The binder covers a surface of loops and strand residues, bordered by helical ones, on an RNA-binding S4 domain-containing protein from Cytophagales. Hydrophobic side chains lie among acidic and basic ones across this patch. The binder is an antibody Fv, with a heavy chain (HC) and a light chain (LC).

Target sequence: MENYQYLQPETQKRYLWIKTLMEVFKLKADEEYIELNNLLKAFGWVATGGEAKIRIDQGEVTVNGEVETRRRKKMRTGDTVLFEDMKGKVE

Starting design: VH: QVQLVQSGAEVKKPGASVKVSCKASGYTFTSHYTHWVRQAPGQGLEWMGYINLKGGITKYNEKFRGKATMTSDTSASTAYMELSSLRSDDTAVYYCARLAPDEPPRFYWGQGTTVTVSS VL: DIVMTQSPSTLSASVGDRVTITCKASQDLFRGVAWYQQKPGKAPKLLISDASNLHSGVPSRFSGSGSGTEFTLTISSLQPDDFATYFCQQLYYVPLTFGQGTKLEIK

Here is the predicted structure of the unmutated complex.
């Protein structure tokens, strides 16, 4: 991989995205969504619900490419989340 | 120079447990994943899971949930994998491997630890 | 889980031959594929990362190409040291998965 810092922002974002493993959360058959704060806990990315709340409030979590500050954002099939060097997808 | 050195070969009876160690050197431990991969005799490679030293996060391949337990000792730069309730089909070489998020995704492999389960 | 379908499973070839090994992924991986060489009793050795990046110290007769769902490893002129088993690996989705391997044998 060459020096990608000279690429256009969209292309550079794509290269950064591929460097992080994609974790998958599968909704149960009777679930339409999982709330974002619970998703972070389910991935084990935060230790507690309190930590999830703080990190979301502080704008540290990206959903579908945009910073998300709604703690209970409904995460549905196809939604993606990025937190630090970890990325996830709801299925 | 990145180096992963694993503990030596083990011979165990069915029903026993075994703990394999993987000592890392030559890189920083922030943001590093230690992965475990098994290879049964004459077979391909199976990913078992990882432990991320940042926050102590573990992820298991569901096939090995309840069979394998991954831990680490950060002060000793060592990752561990314990296999419980051993059966003969747990006979395999067990590799640790490193994946760092700051590099193109790839494994740096330990030398492997042969675990033989026989009565 | 991502299925990596590797072909052929066994390849017989002679020194000097050009050989090509293919991996097909069940989903788009962009460039999240690595290739490894493994000799009996040894750990896998990295050849190619990020689909096409030759790892330092690997002979230039090895090359990788592809993106998305189809990836190839090519050895342009086979040498005696190249008789081994080769694996592709996807490193994009958890759980990580490997191709079943290609055993490269001397004809």
């Amino acid at each position: 991989m060459e020096n990608y810092q000279y690429l256009q922002p969209e292309t550079q974002k794509r290269y950064l995205w591929i460097k992080t493993l994609m974790e998958v959360f599968k909704l149960k058959a009777d679930e339409e969504y999982i709330e974002l704060n619970n998703l972070l806990k389910a991935f084990g990315w935060v230790a507690t619900g309190g930590e999830a709340k703080i990190r979301i409030d502080q704008g540290e979590v990206t959903v579908n490419g945009e910073v998300e500050t709604r703690r209970r954002k409904k995460m549905r099939t196809g939604d993606t989340v990025l937190f630090e060097d970890m990325k996830g997808k709801v299925e | 120079q990145v180096q992963l050195v694993q503990s030596g070969a083990e011979v165990k009876k069915p029903g026993a447990s075994v703990k394999v160690s993987c000592k890392a050197s030559g890189y920083t431990f922030t943001s590093h994943y230690t992965h475990w991969v098994r290879q049964a005799p004459g077979q391909g490679l199976e990913w078992m899971g990882y432990i991320n030293l940042k926050g102590g996060i573990t992820k298991y391949n569901e096939k090995f949930r309840g069979k394998a337990t991954m831990t680490s000792d950060t002060s000793a730069s060592t990752a561990y994998m314990e296999l419980s309730s051993l059966r003969s089909d747990d006979t395999a070489v067990y590799y640790c491997a490193r994946l760092a998020p700051d590099e193109p995704p790839r494994f740096y492999w330990g030398q492997g630890t042969t675990v033989t389960v026989s009565s | 889980d991502i299925v990596m379908t590797q072909s052929p499973s066994t390849l017989s070839a002679s020194v000097g031959d050009r050989v090509t090994i293919t991996c097909k992924a069940s989903q788009d991986l962009f460039r999240g594929v690595a290739w490894y060489q493994q000799k009996p009793g040894k750990a896998p050795k990295l050849l190619i990362s990020d689909a096409s990046n030759l790892h330092s110290g690997v002979p230039s007769r090895f090359s990788g190409s592809g993106s998305g769902t189809e990836f190839t490893l090519t050895i342009s002129s086979l040498q005696p040291d190249d008789f081994a088993t080769y694996f592709c690996q996807q490193l994009y989705y958890v759980p990580l998965t490997f191709g079943q391997g290609t055993k490269l044998e001397i004809k």

All structures and outcomes described here come from computation, and none has been measured. Numbering runs sequentially along each chain and follows no antibody scheme. Binder residues carry the prefix HC or LC.

In the starting model, HC L99, LC V94 and LC L96 gather around target L21, while the backbones of LC Y92 and LC V94 hydrogen-bond to that of target M22. LC F30 and LC Y92 rest against target I18, LC Y93 against target M22 and V24, and HC I57 against target W45 and M86. Target E23 makes a hydrogen bond with HC Y50 and a salt bridge with HC K59. Each mutant is built on and compared with the template, meaning the best design so far, and its substitutions are carried forward only if it ranks higher.

LC N53D in CDR-L2, combined with LC Y93H in CDR-L3, ranks lower than the template. The asparagine hydrogen-bonds to the backbone of target M1, and the tyrosine covers target M22 and V24. A smaller, more polar histidine may cover that pair less well, but the mutant has no reliable pose and either substitution could be responsible.

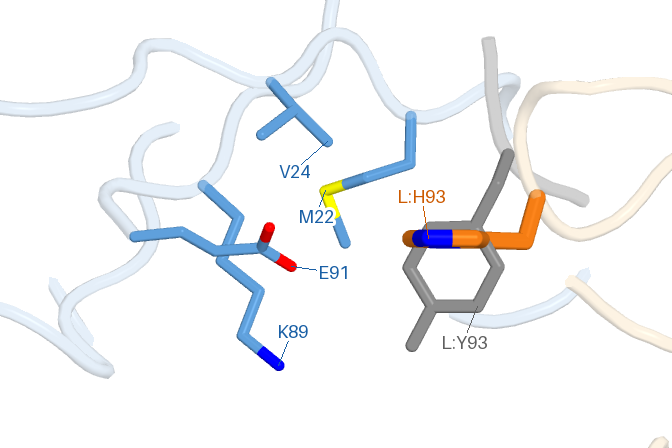
LC Y93H near target M22, V24 and K89, with the old side chain in gray, the new one in orange and target residues in blue. Throughout, dashed lines are the polar contacts of just the one model drawn; some don't hold up in repeat predictions, and the text doesn't count them.

HC S31K in CDR-H1 with LC V94W in CDR-L3 is predicted to impair binding. The serine only grazes target D85, whereas the valine fits against target L21 and E23 and pairs with the M22 backbone. The new contacts are uncertain, though tryptophan could be too bulky where two backbones approach so closely.

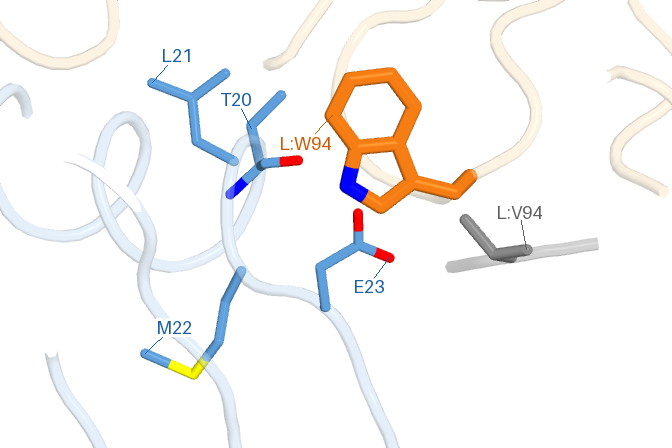
LC V94W beside target T20, L21, M22 and E23.

With HC I57T in CDR-H2 and LC Y92M in CDR-L3, the modelled interface deteriorates. Threonine offers less nonpolar surface to target W45 and M86, and methionine replaces the ring lying against target I18. Both could weaken packing, but the mutant cannot be placed with confidence.

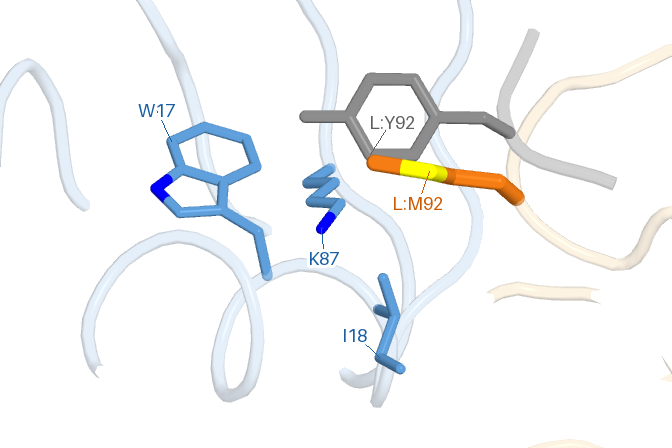
LC Y92M near target W17, I18 and K87.

Pairing LC F30W in CDR-L1 with LC Y93I is predicted to be damaging. The original rings contact target I18 and the target M22 and V24 pair, respectively. Both replacements remain hydrophobic, which suggests that shape matters at one or both sites, although no dependable pose shows how.

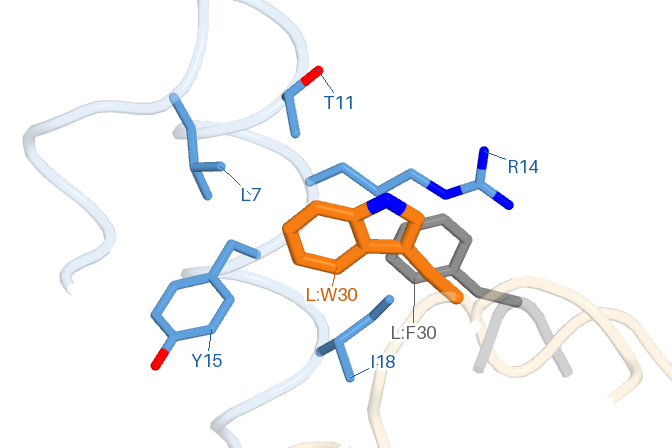
LC F30W with target L7, T11, R14, Y15 and I18.

LC Y92L alone ranks lower. The tyrosine contacts target I18 through its side chain and target M22 through its backbone, and the contacts of the leucine are unresolved. Since leucine can in principle form the same backbone bond, the loss probably traces to the missing phenolic side chain.

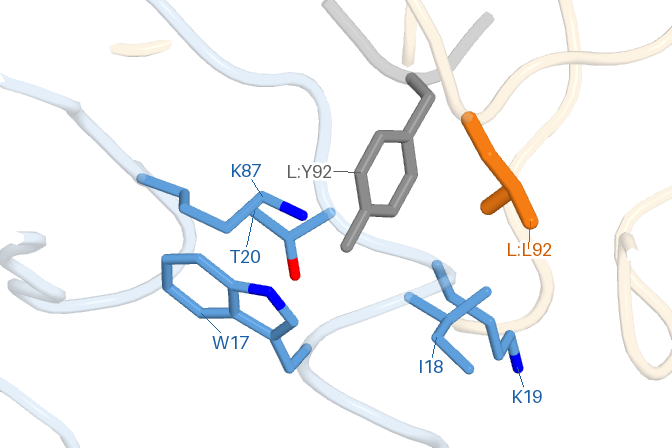
LC Y92L among target W17, I18, K19, T20 and K87.

LC Y92I is predicted to impair binding. It yields no trustworthy pose, so the fate of the contacts with target I18 and M22 is unknown. Moving the branch point of an aliphatic side chain apparently does not make up for the broad, flat tyrosine.

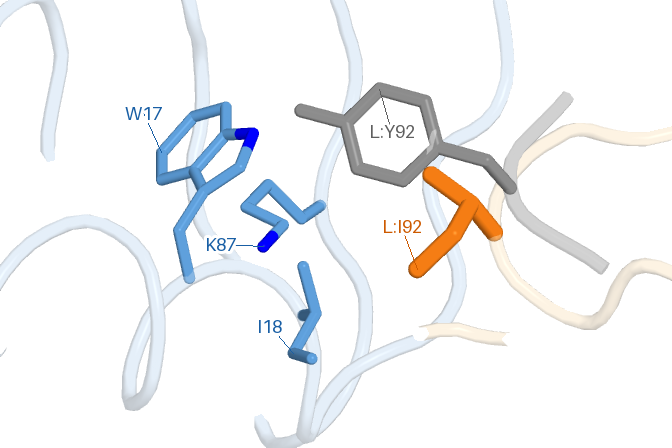
LC Y92I near target W17, I18 and K87.

When LC N53I accompanies LC Y92L, the mutant ranks lower. Isoleucine cannot make the side-chain hydrogen bond to the target M1 backbone, and the overall placement is uncertain. LC Y92L is already unfavorable alone, so little can be concluded about LC position 53.

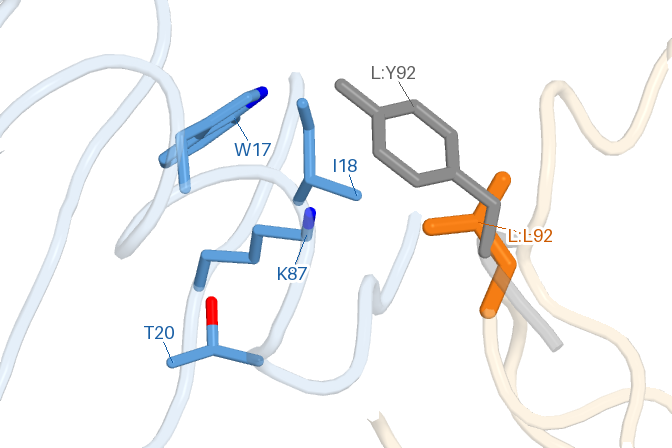
LC Y92L beside target W17, I18, T20 and K87.

HC Y50D in CDR-H2 plus LC R31N in CDR-L1 is predicted to be damaging. The tyrosine hydrogen-bonds to target E23, while the arginine merely brushes target M1. Aspartate would put a negative charge near that glutamate, a plausible penalty that remains a guess without a reliable pose.

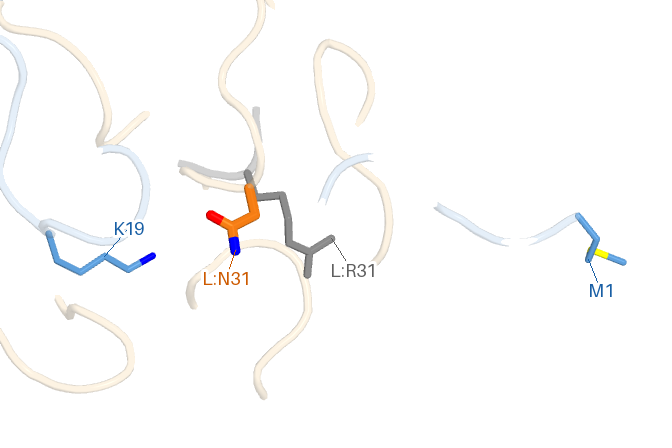
LC R31N with target M1 and K19.

HC S31G and HC Y33N, both in CDR-H1, are predicted to be tolerated, ranking about level with the template, which stays as it is. The pose shifts, glycine keeps the marginal contact with target D85, and asparagine loses the tyrosine's light touch on target D85 and M86. Neither original side chain seems to contribute much in this template.

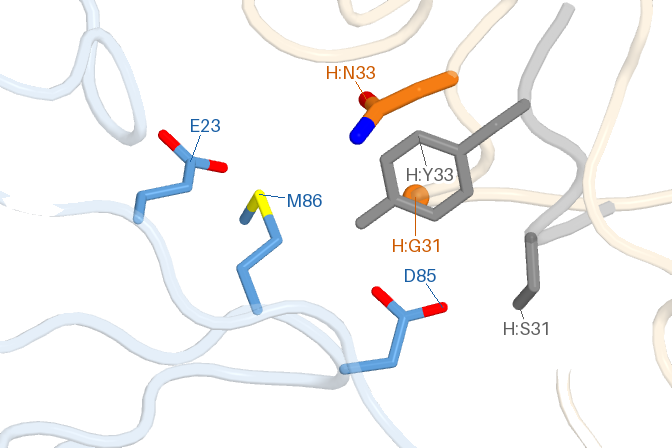
HC S31G and HC Y33N near target E23, D85 and M86.

HC N52K in CDR-H2 with HC P104S in CDR-H3 is predicted to improve binding, and this mutant becomes the template. Neither original residue holds a steady contact. In the shifted pose, the lysine forms salt bridges with target E84 and D85, and the serine just reaches target K19. Charge pairing with the acidic loop is the likelier explanation, but removing a proline may also let CDR-H3 settle differently.

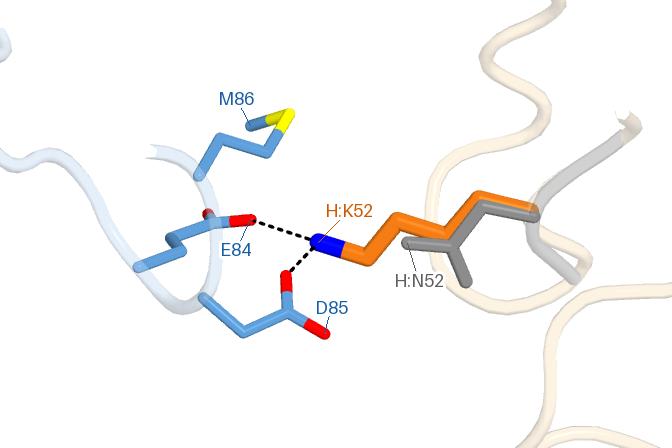
HC N52K near target E84, D85 and M86, with the old binder laid onto the new pose.

HC K52P together with HC I57L ranks far lower. Proline removes the charge that pairs with target E84 and D85 and may distort CDR-H2, while leucine changes the shape presented to target W45 and M86. Loss of the salt bridges is a likely cause, though no credible pose emerges and the two effects cannot be separated.

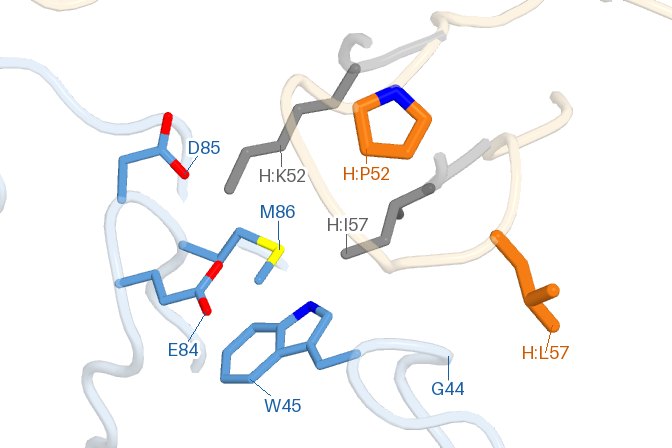
HC K52P and HC I57L near target W45, E84, D85 and M86, with the mutant laid onto the earlier design's pose.

With HC L99W and HC E103D in CDR-H3, the modelled interface improves, and both substitutions enter the template. Tryptophan keeps the leucine's contact with target L21 and extends to T20. The aspartate only skims target K19, to which the glutamate's backbone was hydrogen-bonded. Elsewhere, HC P101 now meets target T20, and LC D50 gains a salt bridge with target K19. The larger ring may seat this target loop more snugly, although it is not tested alone.

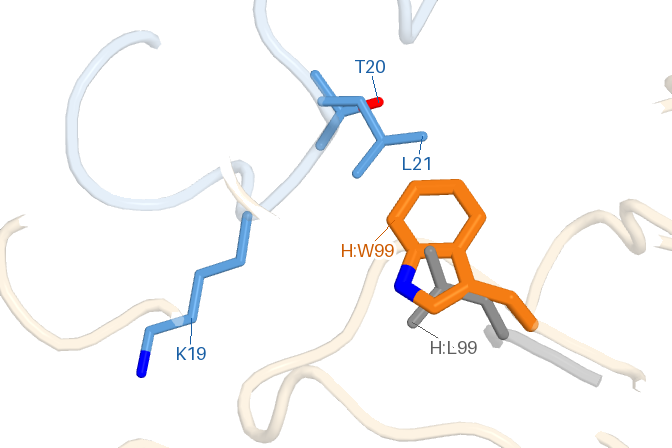
HC L99W beside target K19, T20 and L21.

HC K52F and HC K59T in CDR-H2 are predicted to impair binding severely. In the template, HC K52 pairs with target E84 and D85, and HC K59 lies along target E23, forms a salt bridge with it and hydrogen-bonds to the target F43 backbone. The mutant has no settled placement, plausibly because both acidic sites lose their positive partners.

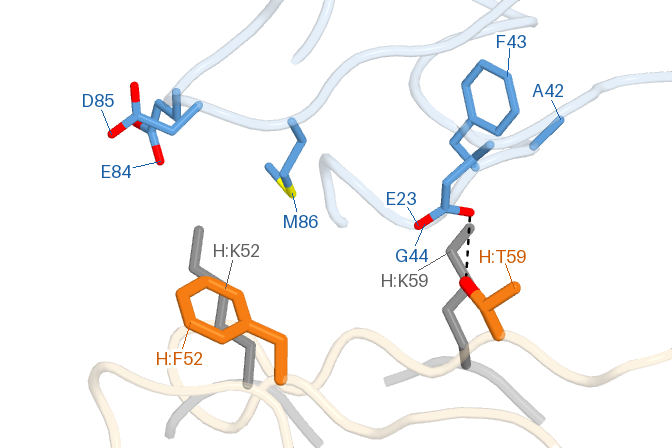
HC K52F and HC K59T with target E23, F43, E84 and D85.

HC P101D in CDR-H3 ranks far lower. Proline nestles against target T20 and D85, whereas aspartate finds no steady partner. The pose moves, HC W99 loses target T20, and the salt bridge from LC D50 to target K19 disappears. These wider losses suggest that the rigid proline supports the fit of its surroundings.

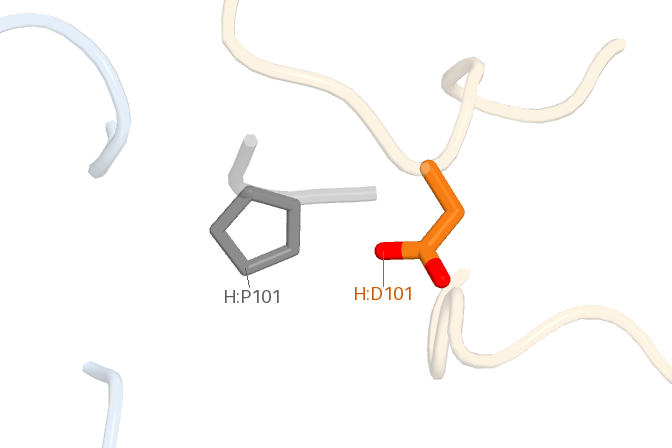
HC P101D, with the old binder laid onto the new pose and no target residue close enough to be drawn.

The reversion HC W99L, combined with LC Y92L, is predicted to be strongly damaging. It removes the ring spanning target T20 and L21, as well as a tyrosine that in this template hydrogen-bonds to target E2 and pairs with the target M22 backbone. The new contacts cannot be assigned, but the result agrees with earlier mutants in favoring aromatic residues at these positions.

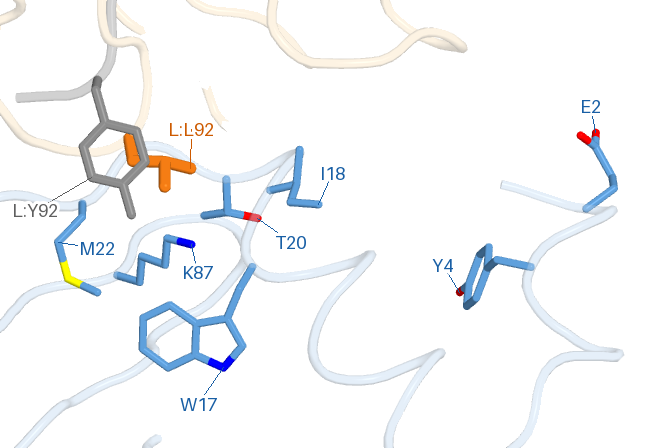
LC Y92L among target E2, Y4, W17, I18 and M22.

With LC Y93A, the modelled interface deteriorates sharply. The tyrosine lies across target M22, V24 and K89 and hydrogen-bonds to that lysine, while alanine reaches only target M22. As the pose shifts, LC F30 gains contact with target I18 and HC P101 loses target T20. A methyl group appears too small to hold this part of the strand surface.

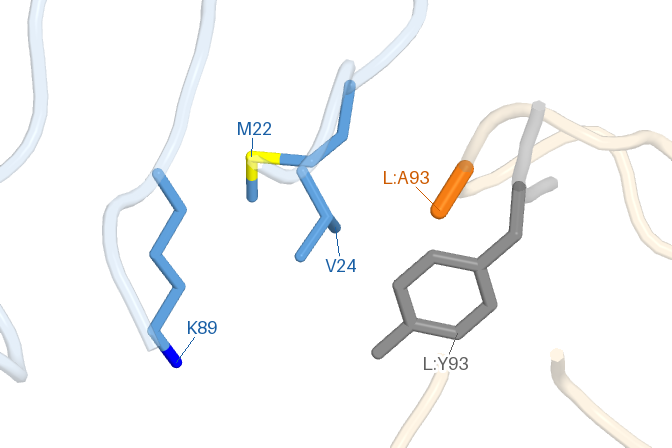
LC Y93A near target M22, V24 and K89.

HC P101E is predicted to impair binding greatly. The proline's packing against target T20 and D85 gives way to a negative charge close to D85. Again HC W99 loses target T20 and LC D50 loses its salt bridge to target K19. Repulsion may add to the cost, but the losses shared by both acidic replacements point to a role for the proline itself.

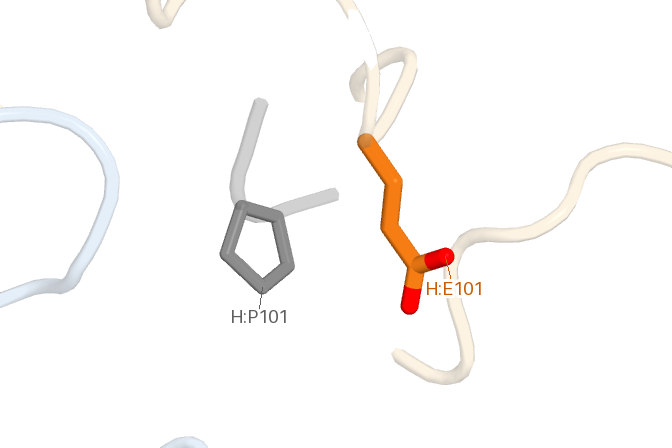
HC P101E, with the old binder laid onto the new pose and no target residue near enough to be shown.

HC D103S in CDR-H3 is predicted to be advantageous and is carried forward. Where aspartate makes only glancing contact with target K19, serine hydrogen-bonds to it through its own backbone. The original glutamate also made such a bond, so the gain probably reflects loop geometry more than a need for the hydroxyl.

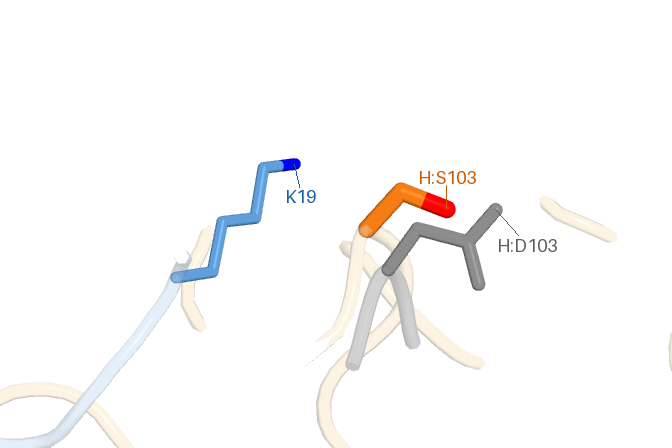
HC D103S beside target K19.

This mutant is the best design overall, ranking far higher than the start, and its interface is predicted with confidence. Relative to the start it carries HC N52K, HC L99W, HC E103S and HC P104S, with the LC unchanged.

Final design: VH: QVQLVQSGAEVKKPGASVKVSCKASGYTFTSHYTHWVRQAPGQGLEWMGYIKLKGGITKYNEKFRGKATMTSDTSASTAYMELSSLRSDDTAVYYCARWAPDSSPRFYWGQGTTVTVSS VL: DIVMTQSPSTLSASVGDRVTITCKASQDLFRGVAWYQQKPGKAPKLLISDASNLHSGVPSRFSGSGSGTEFTLTISSLQPDDFATYFCQQLYYVPLTFGQGTKLEIK

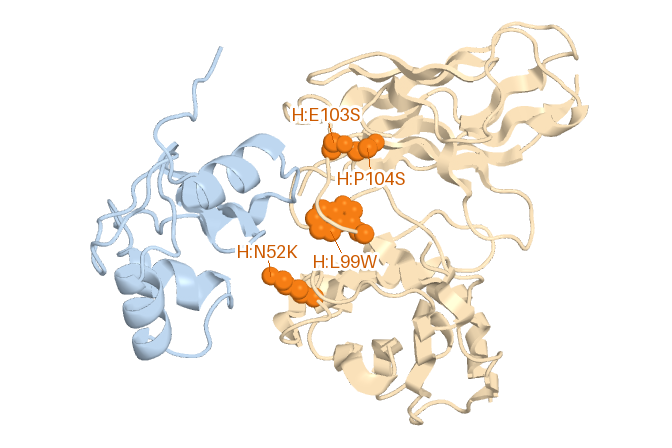
The whole final complex, with the target in pale blue, the binder in pale orange and side chains that differ from the start as orange spheres.

The predictions favor a binder that encloses target L21 in nonpolar side chains and pairs with the target M22 backbone. HC Y50, HC W99, LC V94 and LC L96 form that enclosure, with the tryptophan also covering target T20, while LC Y92 and LC V94 supply the backbone bonds. Tyrosine is preferred to the aliphatic alternatives tested alone at LC positions 92 and 93, and at the latter it spans target M22, V24 and K89.

Around this core, the models favor complementary charges: HC K52 for target E84 and D85, HC K59 for target E23, and LC D50 for target K19. CDR-H3 does best with proline at HC position 101 and with serine in preference to aspartate at HC position 103, and the backbones of HC D102 and HC S103 both engage target K19. HC I57 covers target W45 and M86, and HC Y33, though replaceable in the starting design, hydrogen-bonds to target D85 in the final model.

The clearest changes to avoid are an acidic residue at HC position 101, truncation of LC Y93 and an aliphatic replacement for LC Y92. Removing the CDR-H2 lysines, altering HC I57, making HC position 50 acidic and enlarging LC V94 also look unfavorable, although that evidence comes only from paired substitutions.